# Fitting an antibody to a BolA-like protein

A surface that mixes charged, polar and greasy side chains poses an awkward problem: a binder must cover the greasy parts while replacing the hydrogen bonds that water supplied to the rest. This site, on a fungal BolA-like protein, spread that mixture over loops and neighbouring helices.

Target sequence: MFRATGITKLQSSATRFLNAQTTTRRSYTQILSDLERQIHTKLMRSHLQPTSLEVSDISGGCGSMFAINIVSPEFKGLGMVKQHKLVNEVLKEEIKGWHGLQLSTKAE

Starting antibody Fv: VH: EVQLVESGGGLVKPGGSLRLSCAASGYTFDLVQAHWVRQAPGKGLEWIGYIGLYNDRTHYNEKFKTRFTISVDKAKNSAYLQMNSLRAEDTAVYYCTRTSLTSPALIYWGQGTLVTVSS VL: DIQMTQSPSSLSASVGDRVTITCRASEDIDGRLAWYQQKPGKVPKLLIYDASTLQTGVPSRFSGTGSGTDYTLTISSLQPEDVATYFCQQYRSRLYTFGQGTKLEIK

Structure prediction before any mutation:
Amino acid sequence: MFRATGITKLQSSATRFLNAQTTTRRSYTQILSDLERQIHTKLMRSHLQPTSLEVSDISGGCGSMFAINIVSPEFKGLGMVKQHKLVNEVLKEEIKGWHGLQLSTKAE
Amino acid sequence: EVQLVESGGGLVKPGGSLRLSCAASGYTFDLVQAHWVRQAPGKGLEWIGYIGLYNDRTHYNEKFKTRFTISVDKAKNSAYLQMNSLRAEDTAVYYCTRTSLTSPALIYWGQGTLVTVSS
Amino acid sequence: DIQMTQSPSSLSASVGDRVTITCRASEDIDGRLAWYQQKPGKVPKLLIYDASTLQTGVPSRFSGTGSGTDYTLTISSLQPEDVATYFCQQYRSRLYTFGQGTKLEIK
């Protein structure tokens, strides 16, 4: 009878030690960078597959107002309203918590 | 519930043409992509191409670009695959698929329609 | 084109076994990878997207890992209903490509 019990490999102590050293309390700016990164990742992994993307918190650190500059070939042939609708649908849940969005869309 | 139904498959002779249809029913997103994928009997999946339902632009696997054309009729909630100059190696089950509103993964699949290219 | 190579092409395993299927991309795909399950006589079904995110309704015994060019699908405890062919697929490019598939059987 064969049992599929793998030998558990220990994770590198250096990797855990390094991670522990980098988990110092985040500054207010680092927390905002994480929010910007989350939004950036979501748009980059969307079916829009942008060729250029910039995401910035413009609310003075509150995380409630963003500027987004996005270039996507999926925008080709669309007027600005529809281009913005595509982005807004990807970020539908996030936008519910925002006070504003400055959005620039280009096809190329 | 989203449902995709392919139709139009059948037997066709080499060199012939066939148009496949993919009707969507239930909730249909006009901001997603409609993809076509095929599977030869006993073989793996092969991506053909897509059309953006929002912009009607098409993108193809280069293997098919000169012989196959993807189109949509939004009034009928339908996508089409026009296949020309068919060869025996085009014998396969043809699936229509669609993305979600947020991801390029192929979440919705139809049941497939069989195309047989034989003398 | 980004080519996807799966390993193994087929395997047999017993109920309860841990099963691992690998997928290698010809270039870095930055985690933009999906796994599909196709049971005999059925249509493909999305299991995992973005390399590690389970699609809604997929049992937790399925998991995905990997980065760069190397990706892995794991079934932690094989069940009889998991008999299927499994495909990886990249969407780093607008020109999608699938791996050749891995046929999983119970024996």

Binder residues carry H: (heavy) or L: (light) and are numbered sequentially along each chain; unprefixed residues, such as H47, belong to the target. All structures and binding effects were computed, and none was measured. Each design was compared with the baseline, the best one so far.

## Design 1

The changes were H:L31P, H:N55E and L:D30E. H:L31 had rested against K85, L86 and E89, its backbone hydrogen-bonding to H47. H:N55 had bonded to the E74 backbone and touched L78, while L:D30 grazed R45.

Predicted binding afterwards was much weaker, and no reliable pose emerged. Proline lacks a backbone NH, and glutamate would bring negative charge near E74; either might have contributed.

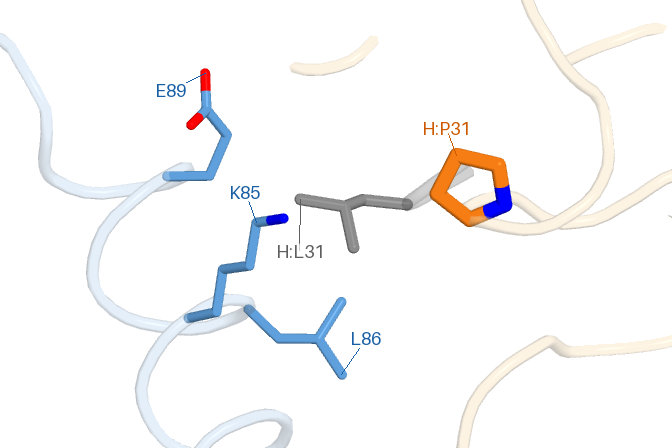
H:L31P overlaid on the baseline pose near K85, L86 and E89, with the old side chain gray, the new one orange and target residues blue. The close-ups each come from a single predicted structure, whose polar contacts are dashed; the text counts only contacts that most of the models share.

## Design 2

This design combined H:Q33G, H:Y54I and L:R32M. H:Q33 had bonded to the H47 backbone, H:Y54 had lain against H47 and L86 while hydrogen-bonding to E74, and L:R32 had brushed M44 and R45.

With these included, the binder was predicted to fall far short of the baseline. Its placement was uncertain. Removing hydrogen-bonding side chains from neighbouring loops together may have been too costly.

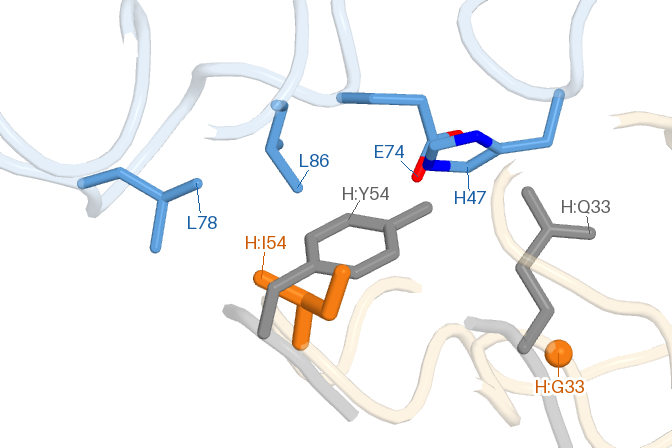
H:Y54I and H:Q33G beside H47, E74, L78 and L86.

## Design 3

H:L101Q altered a CDR-H3 leucine lying against E89, and L:R32M again replaced the arginine at the edge of M44 and R45.

The predicted call was that binding went up, and this became the baseline. H:Q101 still touched E89, L:M32 settled against M44 and R45, and H:D30 gained a salt bridge to K85. Methionine plausibly offered flexible packing without repelling R45, and glutamine may have suited an acidic neighbour, but their effects were not separated.

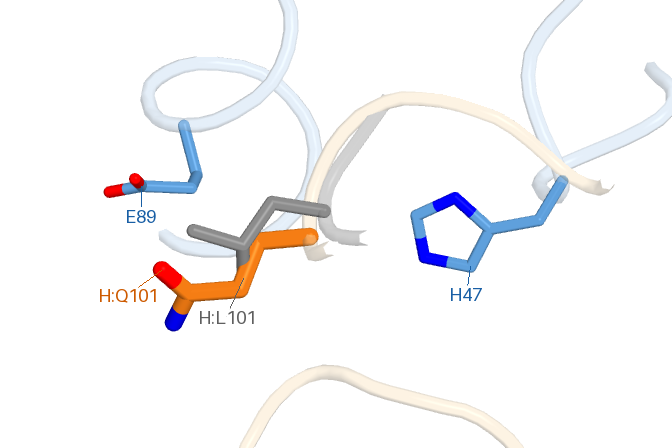
H:L101Q with H47 and E89.

## Design 4

Next came H:Y54N, H:P104E and L:S93T. H:Y54 had contacted H47, E74 and L86, H:P104 had sat against R45, S46 and H47, and the L:S93 backbone had bonded to Q49.

Once these were in the sequence, predicted affinity was far lower, with no dependable pose. Exchanging rings for polar side chains may have sacrificed packing and loosened CDR-H3.

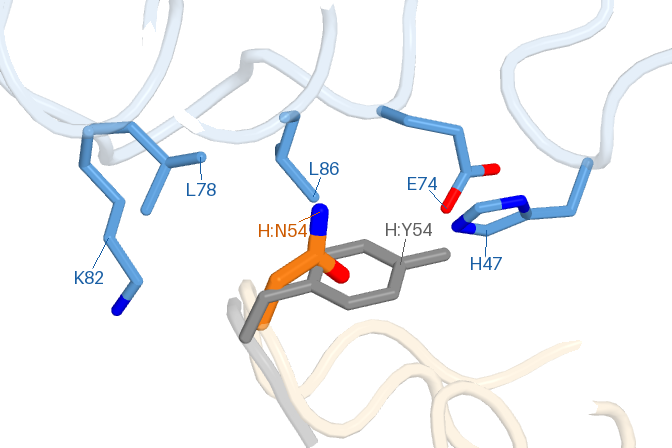
H:Y54N overlaid on the baseline pose near H47, E74 and L86.

## Design 5

H:Y50Q, H:N55L and H:R57K all fell in CDR-H2. H:Y50 had hydrogen-bonded to E74, H:N55 to its backbone, and H:R57 had lain against the like-charged K76.

The likely effect was much weaker binding, and the complex could not be modelled confidently. Leucine cannot reproduce asparagine's hydrogen bond, and glutamine is shorter than tyrosine, so the hold on E74 probably suffered.

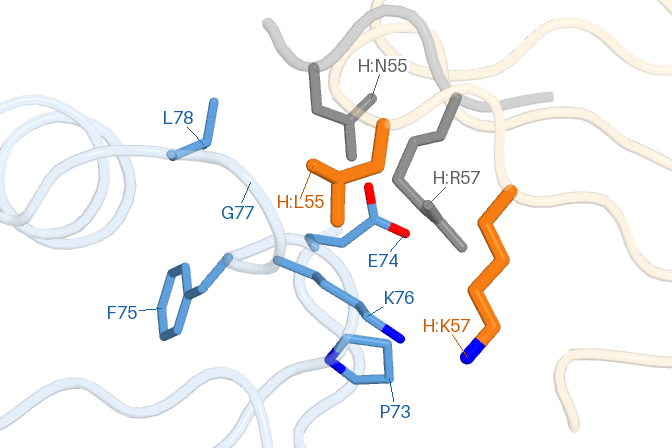
H:N55L and H:R57K along the target stretch from P73 to L78.

## Design 6

H:Y50D and H:Y54F replaced tyrosines that hydrogen-bonded to E74, and H:H59M replaced a histidine that skimmed it.

All told, this variant was predicted to bind more weakly. H:D50 and H:M59 made no lasting contact, and H:F54 kept only L86. H:R57 formed a salt bridge with E74, but that apparently did not repay the lost hydroxyls and the added acid.

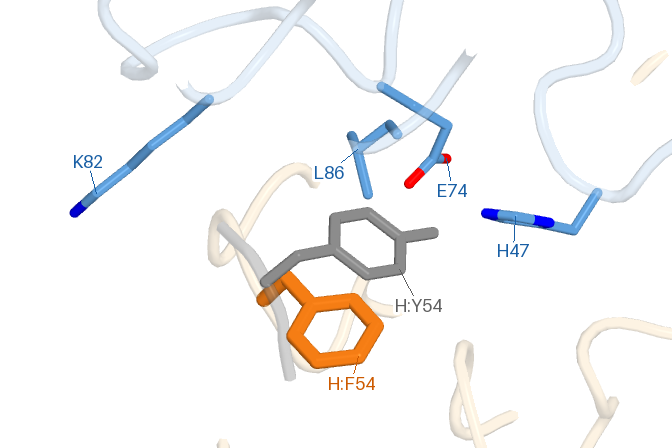
H:Y54F with H47, E74, K82 and L86.

## Design 7

The changes were H:Y54L, L:D50L and L:Y91G. The old residues had, respectively, touched H47, E74 and L86, leaned on R45, and bonded through the backbone to Q49.

Modelled binding afterwards was far weaker, without a credible pose. Glycine retains the backbone groups but adds flexibility, which might have unsettled CDR-L3; the other changes could equally have been responsible.

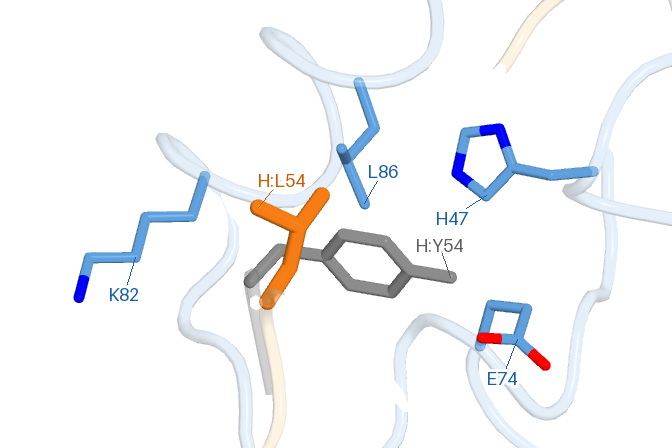
H:Y54L with H47, E74, K82 and L86.

## Design 8

This design carried H:L31M, H:T102Y and L:D50S. H:L31 had contacted H47, K85, L86 and E89, H:T102 had touched V90, and L:D50 had met R45.

With these included, the binder was expected to underperform the baseline badly. No arrangement was convincing. Tyrosine may have crowded V90, while serine removed the negative charge beside R45.

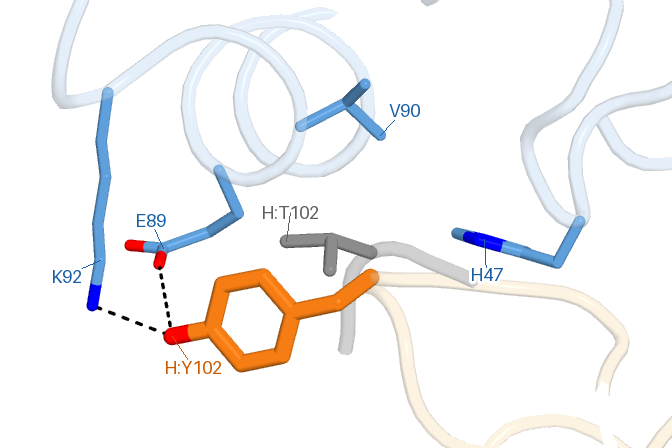
H:T102Y near H47, E89, V90 and K92.

## Design 9

H:Y50V replaced a hydrogen-bond donor to E74, and L:R92N an arginine that only grazed Q49.

The predicted call was that binding went sharply down, and the pose was unresolved. As every replacement of H:Y50 had come in a poorer design, its lost hydroxyl was the stronger suspect.

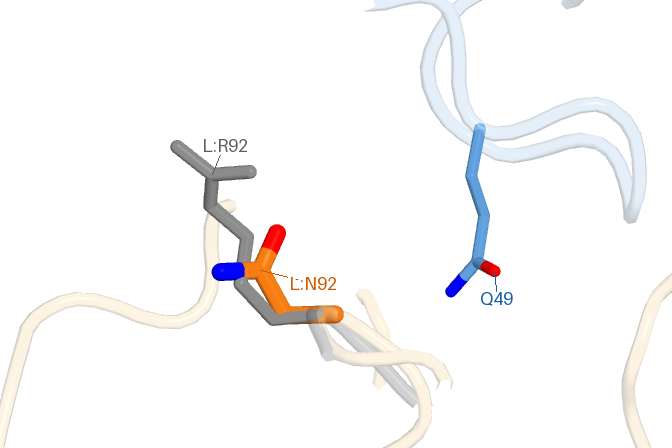
L:R92N overlaid on the baseline pose beside Q49.

## Design 10

H:S100T added a methyl group to a CDR-H3 serine with no persistent target contact.

Once it was in the sequence, predicted affinity was higher, making this the baseline. H:T100 merely brushed H47, but H:V32 now met H47, H:P104 reached Q49, and H:N55 bonded to the K76 backbone. H:D30 lost K85, and H:L31 left L86 and E89. The branched side chain may have worked indirectly, by shaping the loop.

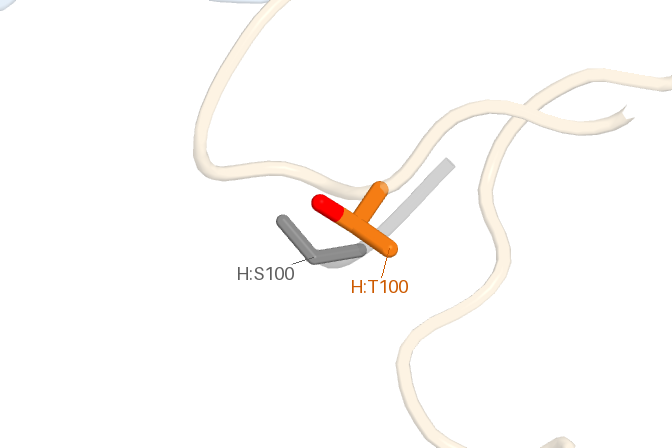
H:S100T, with no target residue close enough to be drawn.

## Design 11

L:D50A removed the CDR-L2 carboxylate that lay against R45.

The likely effect was far weaker binding, with no trustworthy pose. This isolated change showed that the aspartate mattered in the model. Although no salt bridge had been seen, its charge probably complemented R45, consistent with the leucine and serine designs.

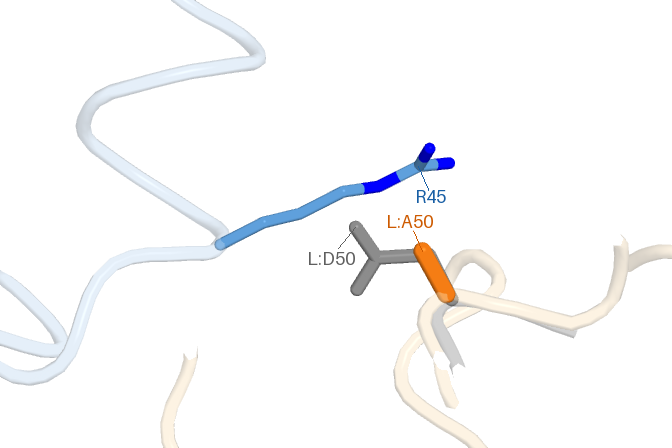
L:D50A beside R45.

## Design 12

L:G31S gave a side chain to a CDR-L1 glycine on the fringe of R45.

All told, the variant was predicted to bind about as well as the baseline, which stayed in place. Serine likewise only skimmed R45, suggesting spare room but little to gain.

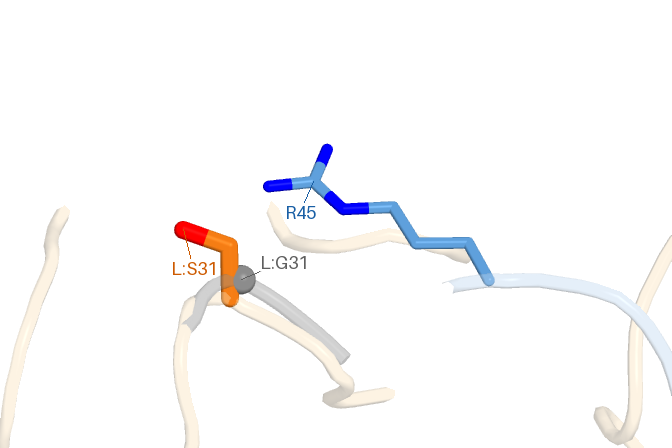
L:G31S beside R45.

## Design 13

H:P104N and L:R94H came together. H:P104 had rested against R45, S46 and Q49. L:R94 had bonded to the L48 and Q49 backbones, touched P73 and formed a salt bridge with E74.

Predicted binding afterwards was much weaker. H:N104 bonded to the S46 backbone and L:H94 to Q49, but the salt bridge vanished, as did the bond from H:Y50 to E74. The new hydrogen bonds seemingly could not replace arginine's reach and charge or proline's rigidity.

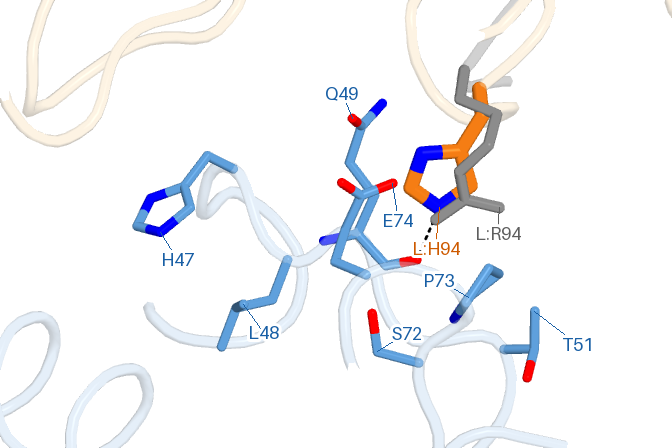
L:R94H among L48, Q49, P73 and E74.

## Design 14

The changes were H:Y54E, L:M32Y and L:R92Q. H:Y54 had contacted H47, E74 and L86, L:M32 had nestled against M44 and R45, and L:R92 had brushed Q49.

With these included, the binder was predicted to trail the baseline by far, and its pose was uncertain. Glutamate may have repelled E74, and tyrosine may have fitted methionine's space poorly.

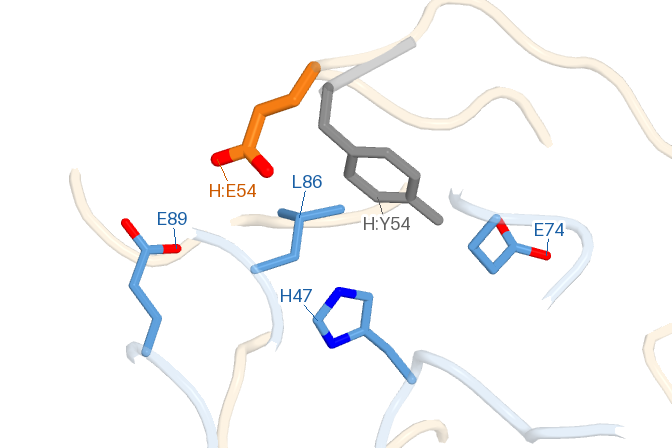
H:Y54E overlaid on the baseline pose near H47, E74, L86 and E89.

## Design 15

This design combined H:Y54I, H:R57Y and H:T99I. H:Y54 had touched H47, E74 and L86, H:R57 had sat against K76, and H:T99 had lacked a regular contact.

The predicted call was that binding went up, giving a new baseline. H:I54 met L78, H:Y57 lay along K76 and G77, H:I99 grazed H47, and H:Q33 bonded to E74. Tyrosine probably relieved repulsion with K76, though no change was isolated. Design 2 had also carried H:Y54I but lacked H:Q33, which here may have compensated for the lost bond to E74.

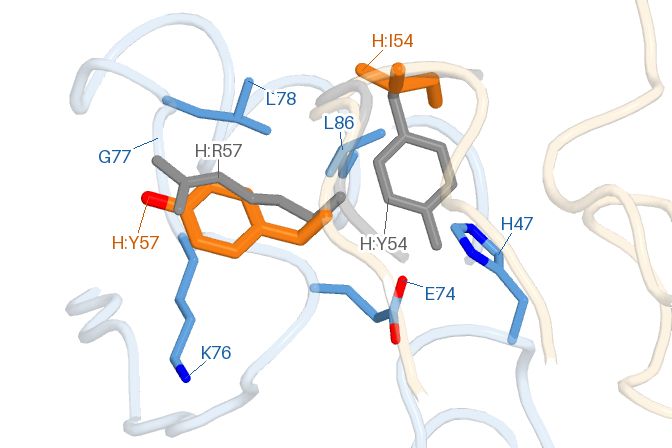
H:Y54I and H:R57Y with H47, E74, K76, G77, L78 and L86.

## What the target wants

Design 15 was the best overall, with a confidently modelled interface and far stronger predicted binding than the start. It carried H:Y54I, H:R57Y, H:T99I, H:S100T, H:L101Q and L:R32M.

Final sequence: VH: EVQLVESGGGLVKPGGSLRLSCAASGYTFDLVQAHWVRQAPGKGLEWIGYIGLINDYTHYNEKFKTRFTISVDKAKNSAYLQMNSLRAEDTAVYYCTRITQTSPALIYWGQGTLVTVSS VL: DIQMTQSPSSLSASVGDRVTITCRASEDIDGMLAWYQQKPGKVPKLLIYDASTLQTGVPSRFSGTGSGTDYTLTISSLQPEDVATYFCQQYRSRLYTFGQGTKLEIK

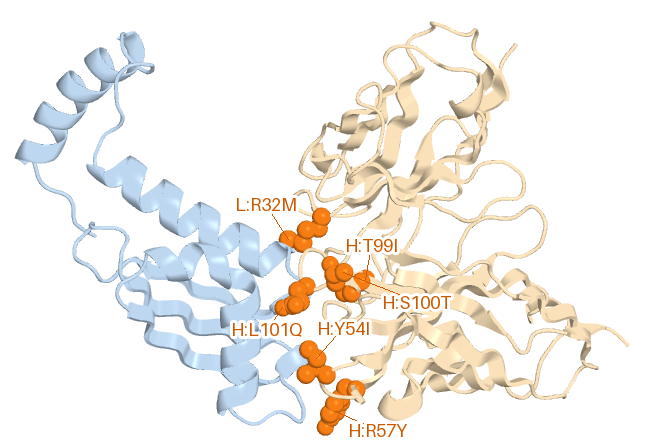
The final complex, with the target pale blue, the binder pale orange and side chains that differ from the start as orange spheres.

The predictions favored surrounding E74 with donors: H:Q33 and H:Y50 for hydrogen bonds, H:N55 for its backbone, and L:R94 for a salt bridge. Around M44 and R45, they favored the acidic L:D50 and flexible, nonpolar L:M32. H:P104 and the L:Y91 backbone held the adjoining loop through Q49, while H:V32 and H:Q101 covered H47.

They also favored threonine at H:100 and, as a set, isoleucines at H:54 and H:99 with an uncharged aromatic at H:57, covering K76 to L78. The clearest thing to avoid was removing L:D50. Evidence from combined changes also argued against replacing H:Y50, H:N55, H:P104 or L:R94, and against adding acids near E74.